Scientist: The target is a bacterial STAS/SEC14 domain-containing protein, with this sequence: MPIKYSVSDDGHFINAVASGLVTAQEFIEYELAHAVDKRIRTPLYELLVIEPGAFRQIATEDISRVIEQRMDLPEPPVTHHCAIVVAESDYHAWDLAKFYEGMFRLHYPEVVIVFADPVTARIWLGMEKD

The starting antibody Fv, numbered sequentially along each chain, is: VH: EVQLQQSGPELVQPGASVKISCKTSGYFLTGFPMHWVKQSHGKSLEWIGGINTETGKTSYKQSFKDKATLTVDKSSSTAYMELNSLTSEDSAVYYCATLLFAYWGQGTLVTVSA VL: DILLTQSPAILSVSPGERVSFSCRASQSVENDLHWFQQRINGSPRLLIEYATRLKSGIPSRFSGSGSGTDFTLTINSVESEDIADYYCQQSDELPFTFGSGTKLEIK

Backbone model:
């Protein structure tokens, strides 16, 4: 599974890592997994680390598809904070993450922020340090 | 819609410097990487470098490391490329591009007089 | 640096003909290969991303195929507005590189 994640004992924190080569379908499945994972509680704080090159097969159209699929839900969005960590020289992943951040700002109350540094991201989410 | 507006054409003397601007407008105004591309007359495209406009981190093709300097002014959503020590070999059209080359500026012609 | 070799340098065809543009990479770029059109006095225009994905707003007569090192852009039925230079570009690793281009001429 190219996107592996864990849920904290209290259900409020997700720690996810995208590695290797992530397909658009695998990304969409990860985004939708929150609806079926019984361990997850709101409010939700999500850390997604994108390892270099992991997102090179994902396009902005795939991000738009996730947004559209979430609009089909009968009760619109669960409030949560999502930090996406991307190496600042992984231009492709940085573009995608910023596009995701902007699209969520337009369509959902979910707050998405892109970070170059995982320590800063954890602080923003209120997570324990490693 | 994302739009990239570049500064106008430049006619300069050898040895001078020029600074080309690229202003971003549209829904996603800041934080997207900006790339710069050179096209010499009648020739192919050559990537010069890129800048992470959120962090300021730059990457350059090796042949341009001492020629080009990329900067960004986040408050005005404007990226810049400065070319120094100009020679006739630097005469070209220069483009800015973003979103993995999905959006391009209109190009800036730089002409270095003999 | 990844070298992208385009052939031929010039294609001259009649309207309505099928034409194919070739791009070969010096090492595998997987599917991180993209195709651009540049009309005279214009900026490059993205046609195909990730080898095969047609960009929104691009006519369906354009298609892309290939992976790894060998890629093809195809126009099924060439129109007079397709007079342009065509470039491939890889985003698999830095520095990003472009092919030498193929000029399409229409009789």
């Amino acid at each position: 599974m190219p996107i592996k994640y864990s849920v904290s004992d209290d259900g409020h924190f997700i720690n996810a890592v995208a590695s290797g080569l992530v397909t658009a379908q695998e990304f969409i499945e990860y985004e939708l997994a929150h609806a079926v994972d019984k361990r997850i509680r709101t409010p939700l704080y999500e850390l997604l680390v994108i390892e270099p090159g992991a997102f090179r097969q994902i396009a902005t159209e795939d991000i738009s598809r996730v947004i559209e699929q979430r609009m089909d839900l009968p009760e619109p969005p669960v409030t949560h904070h999502c930090a996406i960590v991307v190496a600042e020289s992984d231009y492709h992943a940085w573009d995608l993450a910023k596009f995701y951040e902007g699209m969520f700002r337009l369509h959902y109350p979910e707050v998405v922020i892109v970070f170059a540094d995982p320590v800063t991201a954890r602080i923003w989410l209120g997570m324990e340090k490693d | 819609e994302v739009q990239l507006q570049q500064s106008g054409p430049e006619l300069v003397q050898p040895g001078a410097s020029v600074k080309i601007s690229c202003k971003t407008s549209g829904y996603f105004l800041t934080g997207f990487p900006m790339h710069w591309v050179k096209q010499s007359h009648g020739k192919s495209l050559e990537w010069i470098g890129g800048i992470n406009t959120e962090t300021g981190k730059t990457s350059y093709k090796q042949s341009f490391k001492d020629k080009a300097t990329l900067t960004v002014d986040k408050s005005s959503s404007t990226a810049y490329m400065e070319l120094n020590s100009l020679t006739s070999e630097d005469s070209a059209v220069y483009y800015c591009a973003t979103l993995l080359f999905a959006y391009w500026g209109q190009g800036t012609l730089v002409t270095v007089s003999a | 640096d990844i070298l992208l070799t385009q052939s031929p340098a010039i294609l001259s065809v009649s309207p309505g003909e099928r034409v194919s543009f070739s791009c070969r990479a010096s090492q595998s770029v997987e599917n991180d290969l993209h195709w651009f059109q540049q009309r005279i006095n214009g900026s490059p225009r993205l046609l195909i991303e990730y080898a095969t994905r047609l960009k929104s707003g691009i006519p369906s007569r354009f298609s892309g195929s290939g992976s790894g090192t060998d890629f093809t852009l195809t126009i099924n039925s060439v129109e007079s507005e397709d007079i342009a230079d065509y470039y491939c570009q890889q985003s698999d690793e830095l520095p990003f590189t472009f092919g030498s281009g193929t000029k399409l001429e229409i009789k």

Colleague: Every structure and outcome here is a computed prediction, and none is a laboratory measurement.

Scientist: What does VL Y50→E do, in CDR-L2?

Colleague: It is predicted to be neutral, so the parent, our best design so far, stays. The tyrosine hydrogen bonds to the target's I58 backbone and H92 and lies against A59 and H92, whereas glutamate only grazes R56 and H92. The contacts don't explain why that loss costs so little.

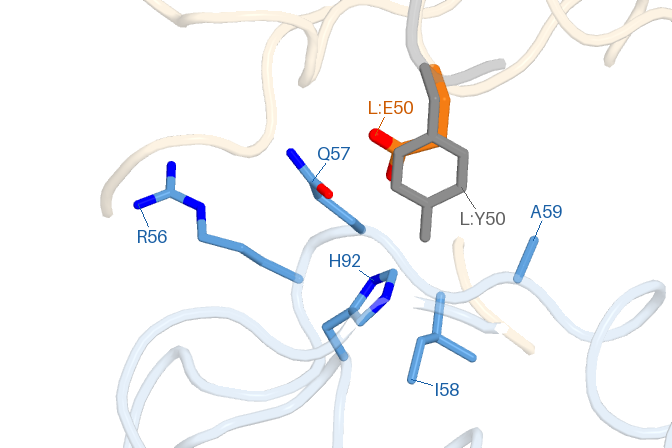
VL Y50→E near target R56, I58, A59 and H92, with the old side chain gray, the new one orange and target residues blue. Here and below, any dashes link polar atoms that lie close in one sampled model; the description keeps to bonds found in a majority of the models.

Scientist: And VH S59→W, in CDR-H2?

Colleague: That is predicted to be very harmful. The serine sits against target Y91 and hydrogen bonds to it. With tryptophan, no reliable arrangement of the complex emerges, so there are no new contacts to read. A bulky indole probably cannot fit where a small hydroxyl meets the target's ring.

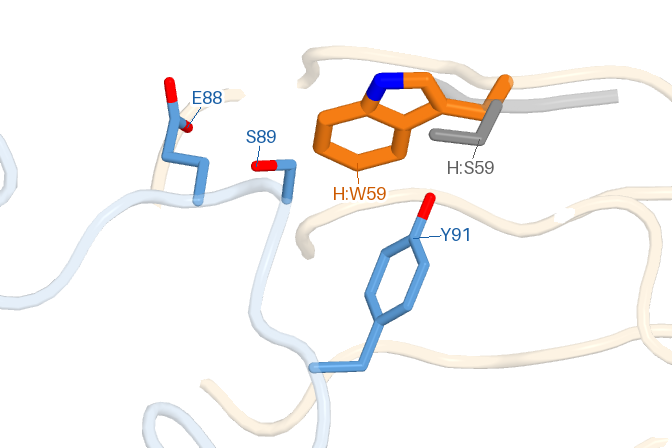
VH S59→W beside target E88, S89 and Y91.

Scientist: How does VL D32→L in CDR-L1 fare?

Colleague: The replacement is computed to be favorable, and this design becomes the parent. Aspartate forms a salt bridge with target R56, while leucine rests against both R56 and Q57. Elsewhere, VH L100 gains packing on target D95 and VL F96 loses it on Y91. Arginine and glutamine have nonpolar stretches, and covering them may be worth more than a salt bridge that competes with water.

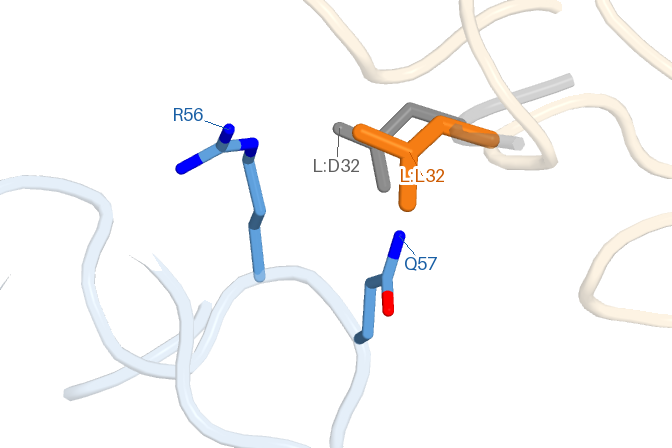
VL D32→L with target R56 and Q57.

Scientist: What about VH G31→Y, in CDR-H1?

Colleague: It is predicted to be deleterious, and we keep glycine. Its backbone hydrogen bond to target W94 disappears, and the tyrosine leans on K98 instead. VH F32, P33 and T55 also lose packing on target F99, D95 and W94, respectively. Having no side chain seems to let this loop approach the helix closely.

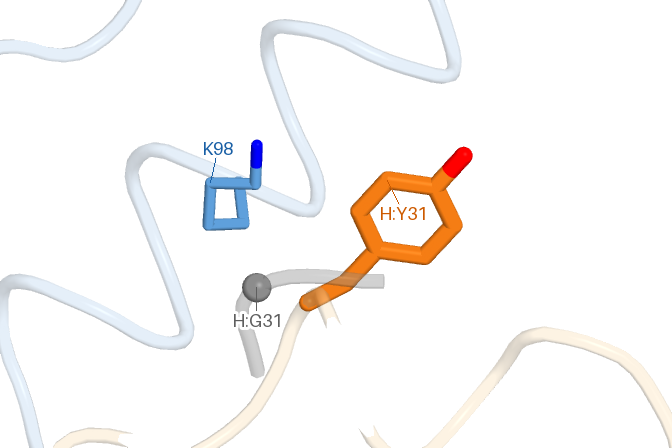
VH G31→Y next to target K98.

Scientist: Back in CDR-H2, what comes of VH T55→N?

Colleague: The design is computed to be strongly unfavorable. Threonine hydrogen bonds to target E88 and nestles against E88 and W94. The asparagine version cannot be placed on the target with confidence. Its amide can also donate hydrogen bonds, but may have the wrong reach and shape here.

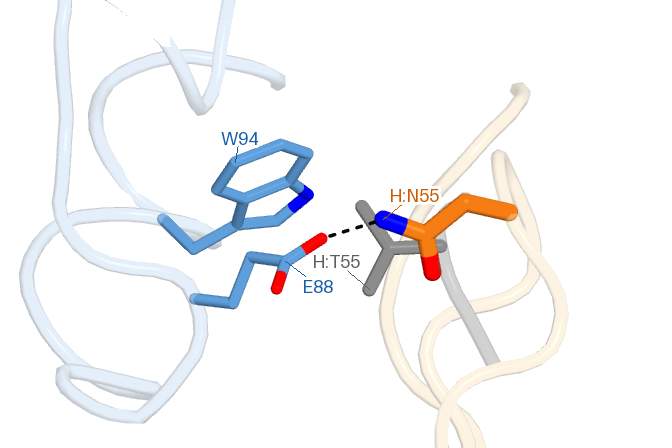
VH T55→N with target E88 and W94.

Scientist: And VH T55→S at the same position?

Colleague: Serine is predicted to be harmful too, though less severely, so threonine stays. The hydrogen bond to target E88 survives, but the packing on E88 and W94 goes. VH N52 and S59 also lose hydrogen bonds to target E88 and Y91. Together, these designs suggest that the site wants both threonine's hydroxyl and the methyl group that fills the space beside it.

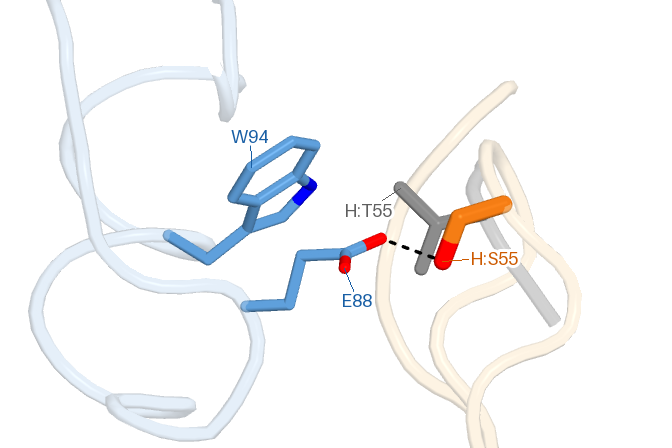
VH T55→S with target E88 and W94.

Scientist: What happens with VL L32→Y?

Colleague: Against the leucine parent, it is computed to be unfavorable and is dropped. Tyrosine keeps the packing on target R56 and adds hydrogen bonds to its side chain and backbone. However, it gives up target Q57, as does the neighboring VL N31. VL F96 regains target Y91, while VH L100 loses packing on D95. Both aspartate and tyrosine concentrate on R56, so leucine's advantage may lie in covering Q57 as well.

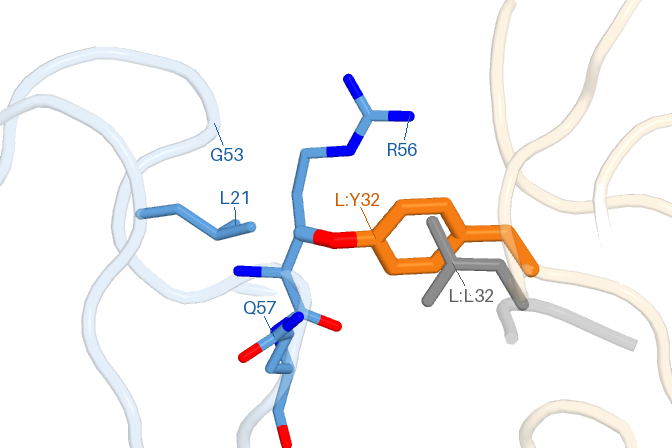
VL L32→Y among target L21, G53, R56 and Q57.

Scientist: In CDR-H3, how does VH L100→P turn out?

Colleague: It is predicted to be harmless, though no improvement, so leucine remains. Leucine contacts target H92 and D95, and its backbone hydrogen bonds to D95. Proline lacks a backbone NH and only brushes D95. VH P33 and VL N31 also lose some packing. The contacts give no clear reason for this tolerance.

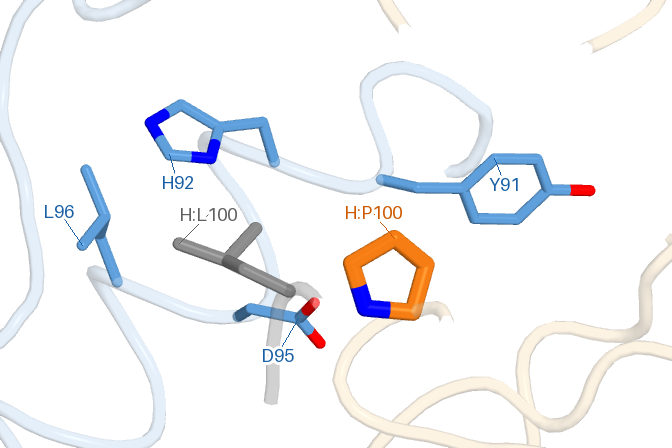
VH L100→P near target Y91, H92, D95 and L96.

Scientist: What is the effect of VH F28→W in CDR-H1?

Colleague: The prediction is neutral, leaving the parent unchanged. In this parent, phenylalanine only skims target R105 and L106, while tryptophan settles against F99. That added contact, apparently at the rim of the interface, brings no evident benefit.

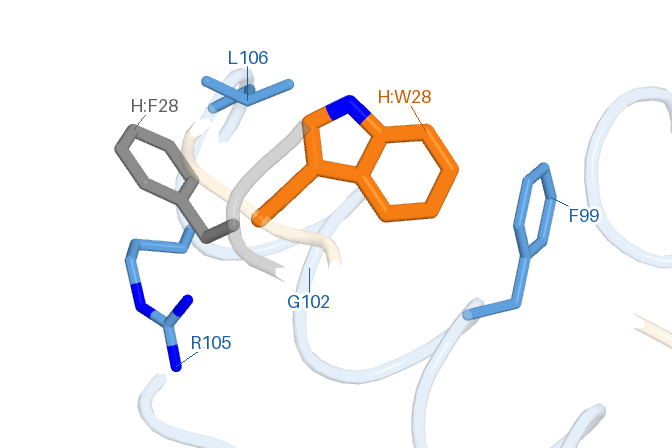
VH F28→W near target F99, G102, R105 and L106.

Scientist: And VH N52→R, in CDR-H2?

Colleague: That replacement is predicted to be highly deleterious. Asparagine hydrogen bonds to the backbone of target E88 and sits against W94, and with arginine the modelled complex becomes unreliable. A positive charge might seem suited to E88, but the existing bond is to its backbone, and arginine is probably too long for the space.

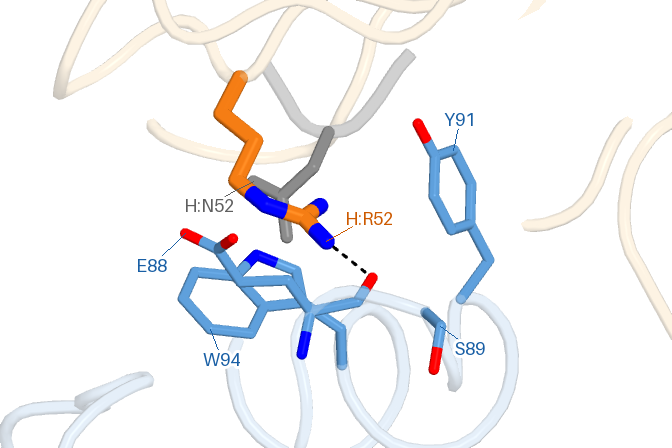
VH N52→R among target E88, S89, Y91 and W94.

Scientist: What does VH P33→S do in CDR-H1?

Colleague: It is predicted to be very beneficial, and the design becomes the parent. Proline packs against target Y91, W94 and D95. Serine keeps the Y91 contact and hydrogen bonds to D95 through both its side chain and its backbone. In CDR-H3, VH L99 gains contact with target T60, and VH L100 gains L96 while losing its own backbone bond to D95. The likely explanation is that serine offers the carboxylate a hydroxyl and an NH, neither of which proline has.

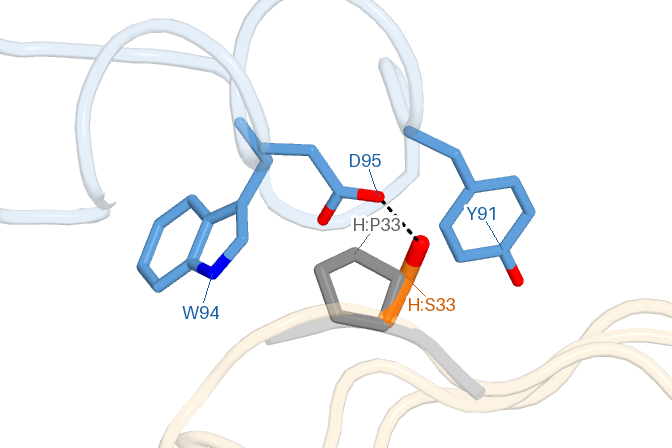
VH P33→S facing target Y91, W94 and D95.

Scientist: How about VH K57→F, in CDR-H2?

Colleague: This one is predicted to be helpful and is carried forward. Lysine lies against target E88 without forming a salt bridge. Phenylalanine keeps that contact and extends it to S89. A flat, rigid ring may cover this target loop better than a flexible chain whose charge has no clear partner.

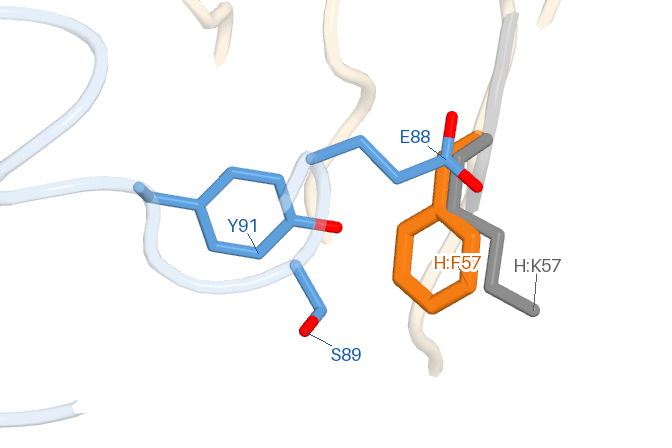
VH K57→F near target E88, S89 and Y91.

Scientist: In the same CDR, what about VH I51→P?

Colleague: It is computed to be unfavorable, so isoleucine stays. Either residue makes only glancing contact with target Y91, so the contacts don't account for the result. Proline may distort the backbone between VH G50 and N52, both of which hydrogen bond to the target.

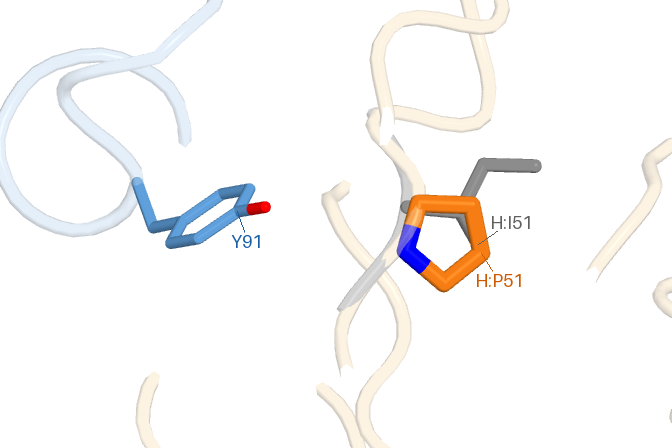
VH I51→P near target Y91.

Scientist: How does VH F28→W behave in the current parent?

Colleague: Again it is predicted to be neutral, and it is not kept. Phenylalanine now rests on target G102 and L106, and tryptophan adds M103. As before, more contact along this helix does not make a better design.

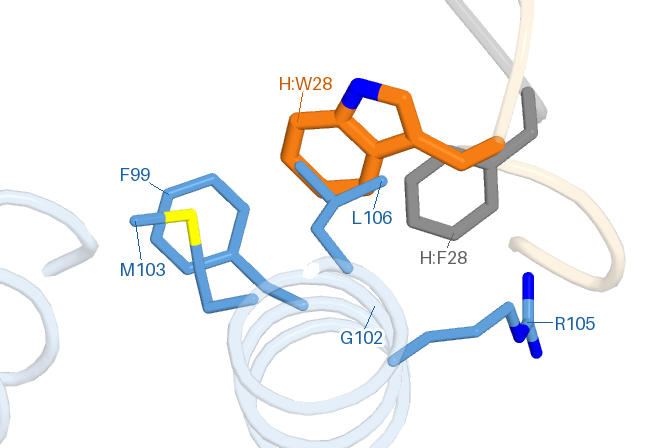
VH F28→W along target F99, G102, M103, R105 and L106.

Scientist: And VH F28→G?

Colleague: Removing the side chain is predicted to be harmless, with no gain to displace the parent. Packing on target G102 and L106 gives way to faint contact with G102 and R105. Since neither enlarging nor removing the ring matters much, this position probably contributes little.

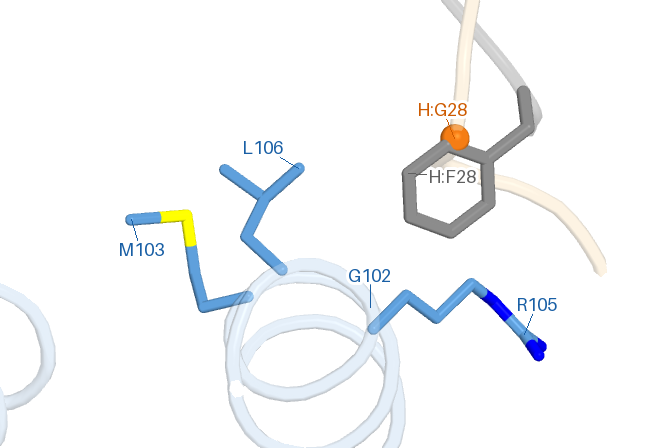
VH F28→G near target G102, M103, R105 and L106.

Scientist: Which design is best overall?

Colleague: The one combining VL D32→L + VH P33→S + VH K57→F. It is computed to be far more favorable than the start, with a confidently predicted interface. Its sequence is: VH: EVQLQQSGPELVQPGASVKISCKTSGYFLTGFSMHWVKQSHGKSLEWIGGINTETGFTSYKQSFKDKATLTVDKSSSTAYMELNSLTSEDSAVYYCATLLFAYWGQGTLVTVSA VL: DILLTQSPAILSVSPGERVSFSCRASQSVENLLHWFQQRINGSPRLLIEYATRLKSGIPSRFSGSGSGTDFTLTINSVESEDIADYYCQQSDELPFTFGSGTKLEIK

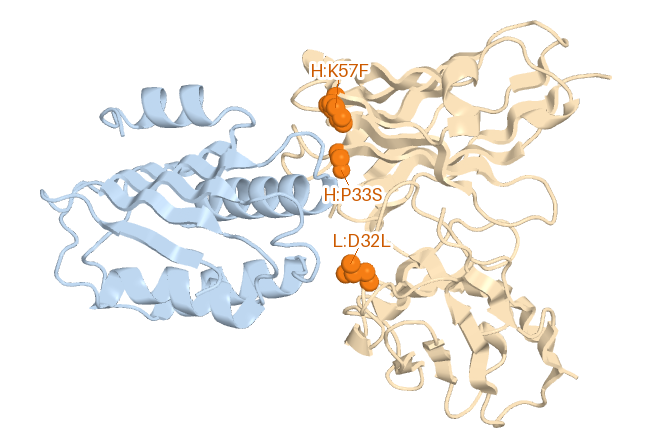
The final complex, with the target pale blue, the binder pale orange and the side chains that differ from the start as orange spheres.

Scientist: So what does this target want from a binder?

Colleague: The predictions favor a close fit around the target's Y91, W94 and D95 and the adjoining E88 loop, supplied mainly by CDR-H1 and CDR-H2. They favor serine at VH 33 to donate hydrogen bonds to D95, and glycine at VH 31 to let the backbone reach W94. Compact polar residues suit VH N52, T55 and S59, with threonine's methyl apparently mattering alongside its hydroxyl. Nonpolar cover is preferred at two flanking sites: phenylalanine at VH 57 over target E88 and S89, and leucine at VL 32 over target R56 and Q57.

The predictions argue against bulky side chains at VH 31, 52 and 59, asparagine or serine at VH 55, proline at VH 33 or 51, and aspartate or tyrosine at VL 32. VH 28, VH 100 and VL 50 tolerate the replacements tried despite touching the target, so a visible contact alone does not show that a position carries the interface.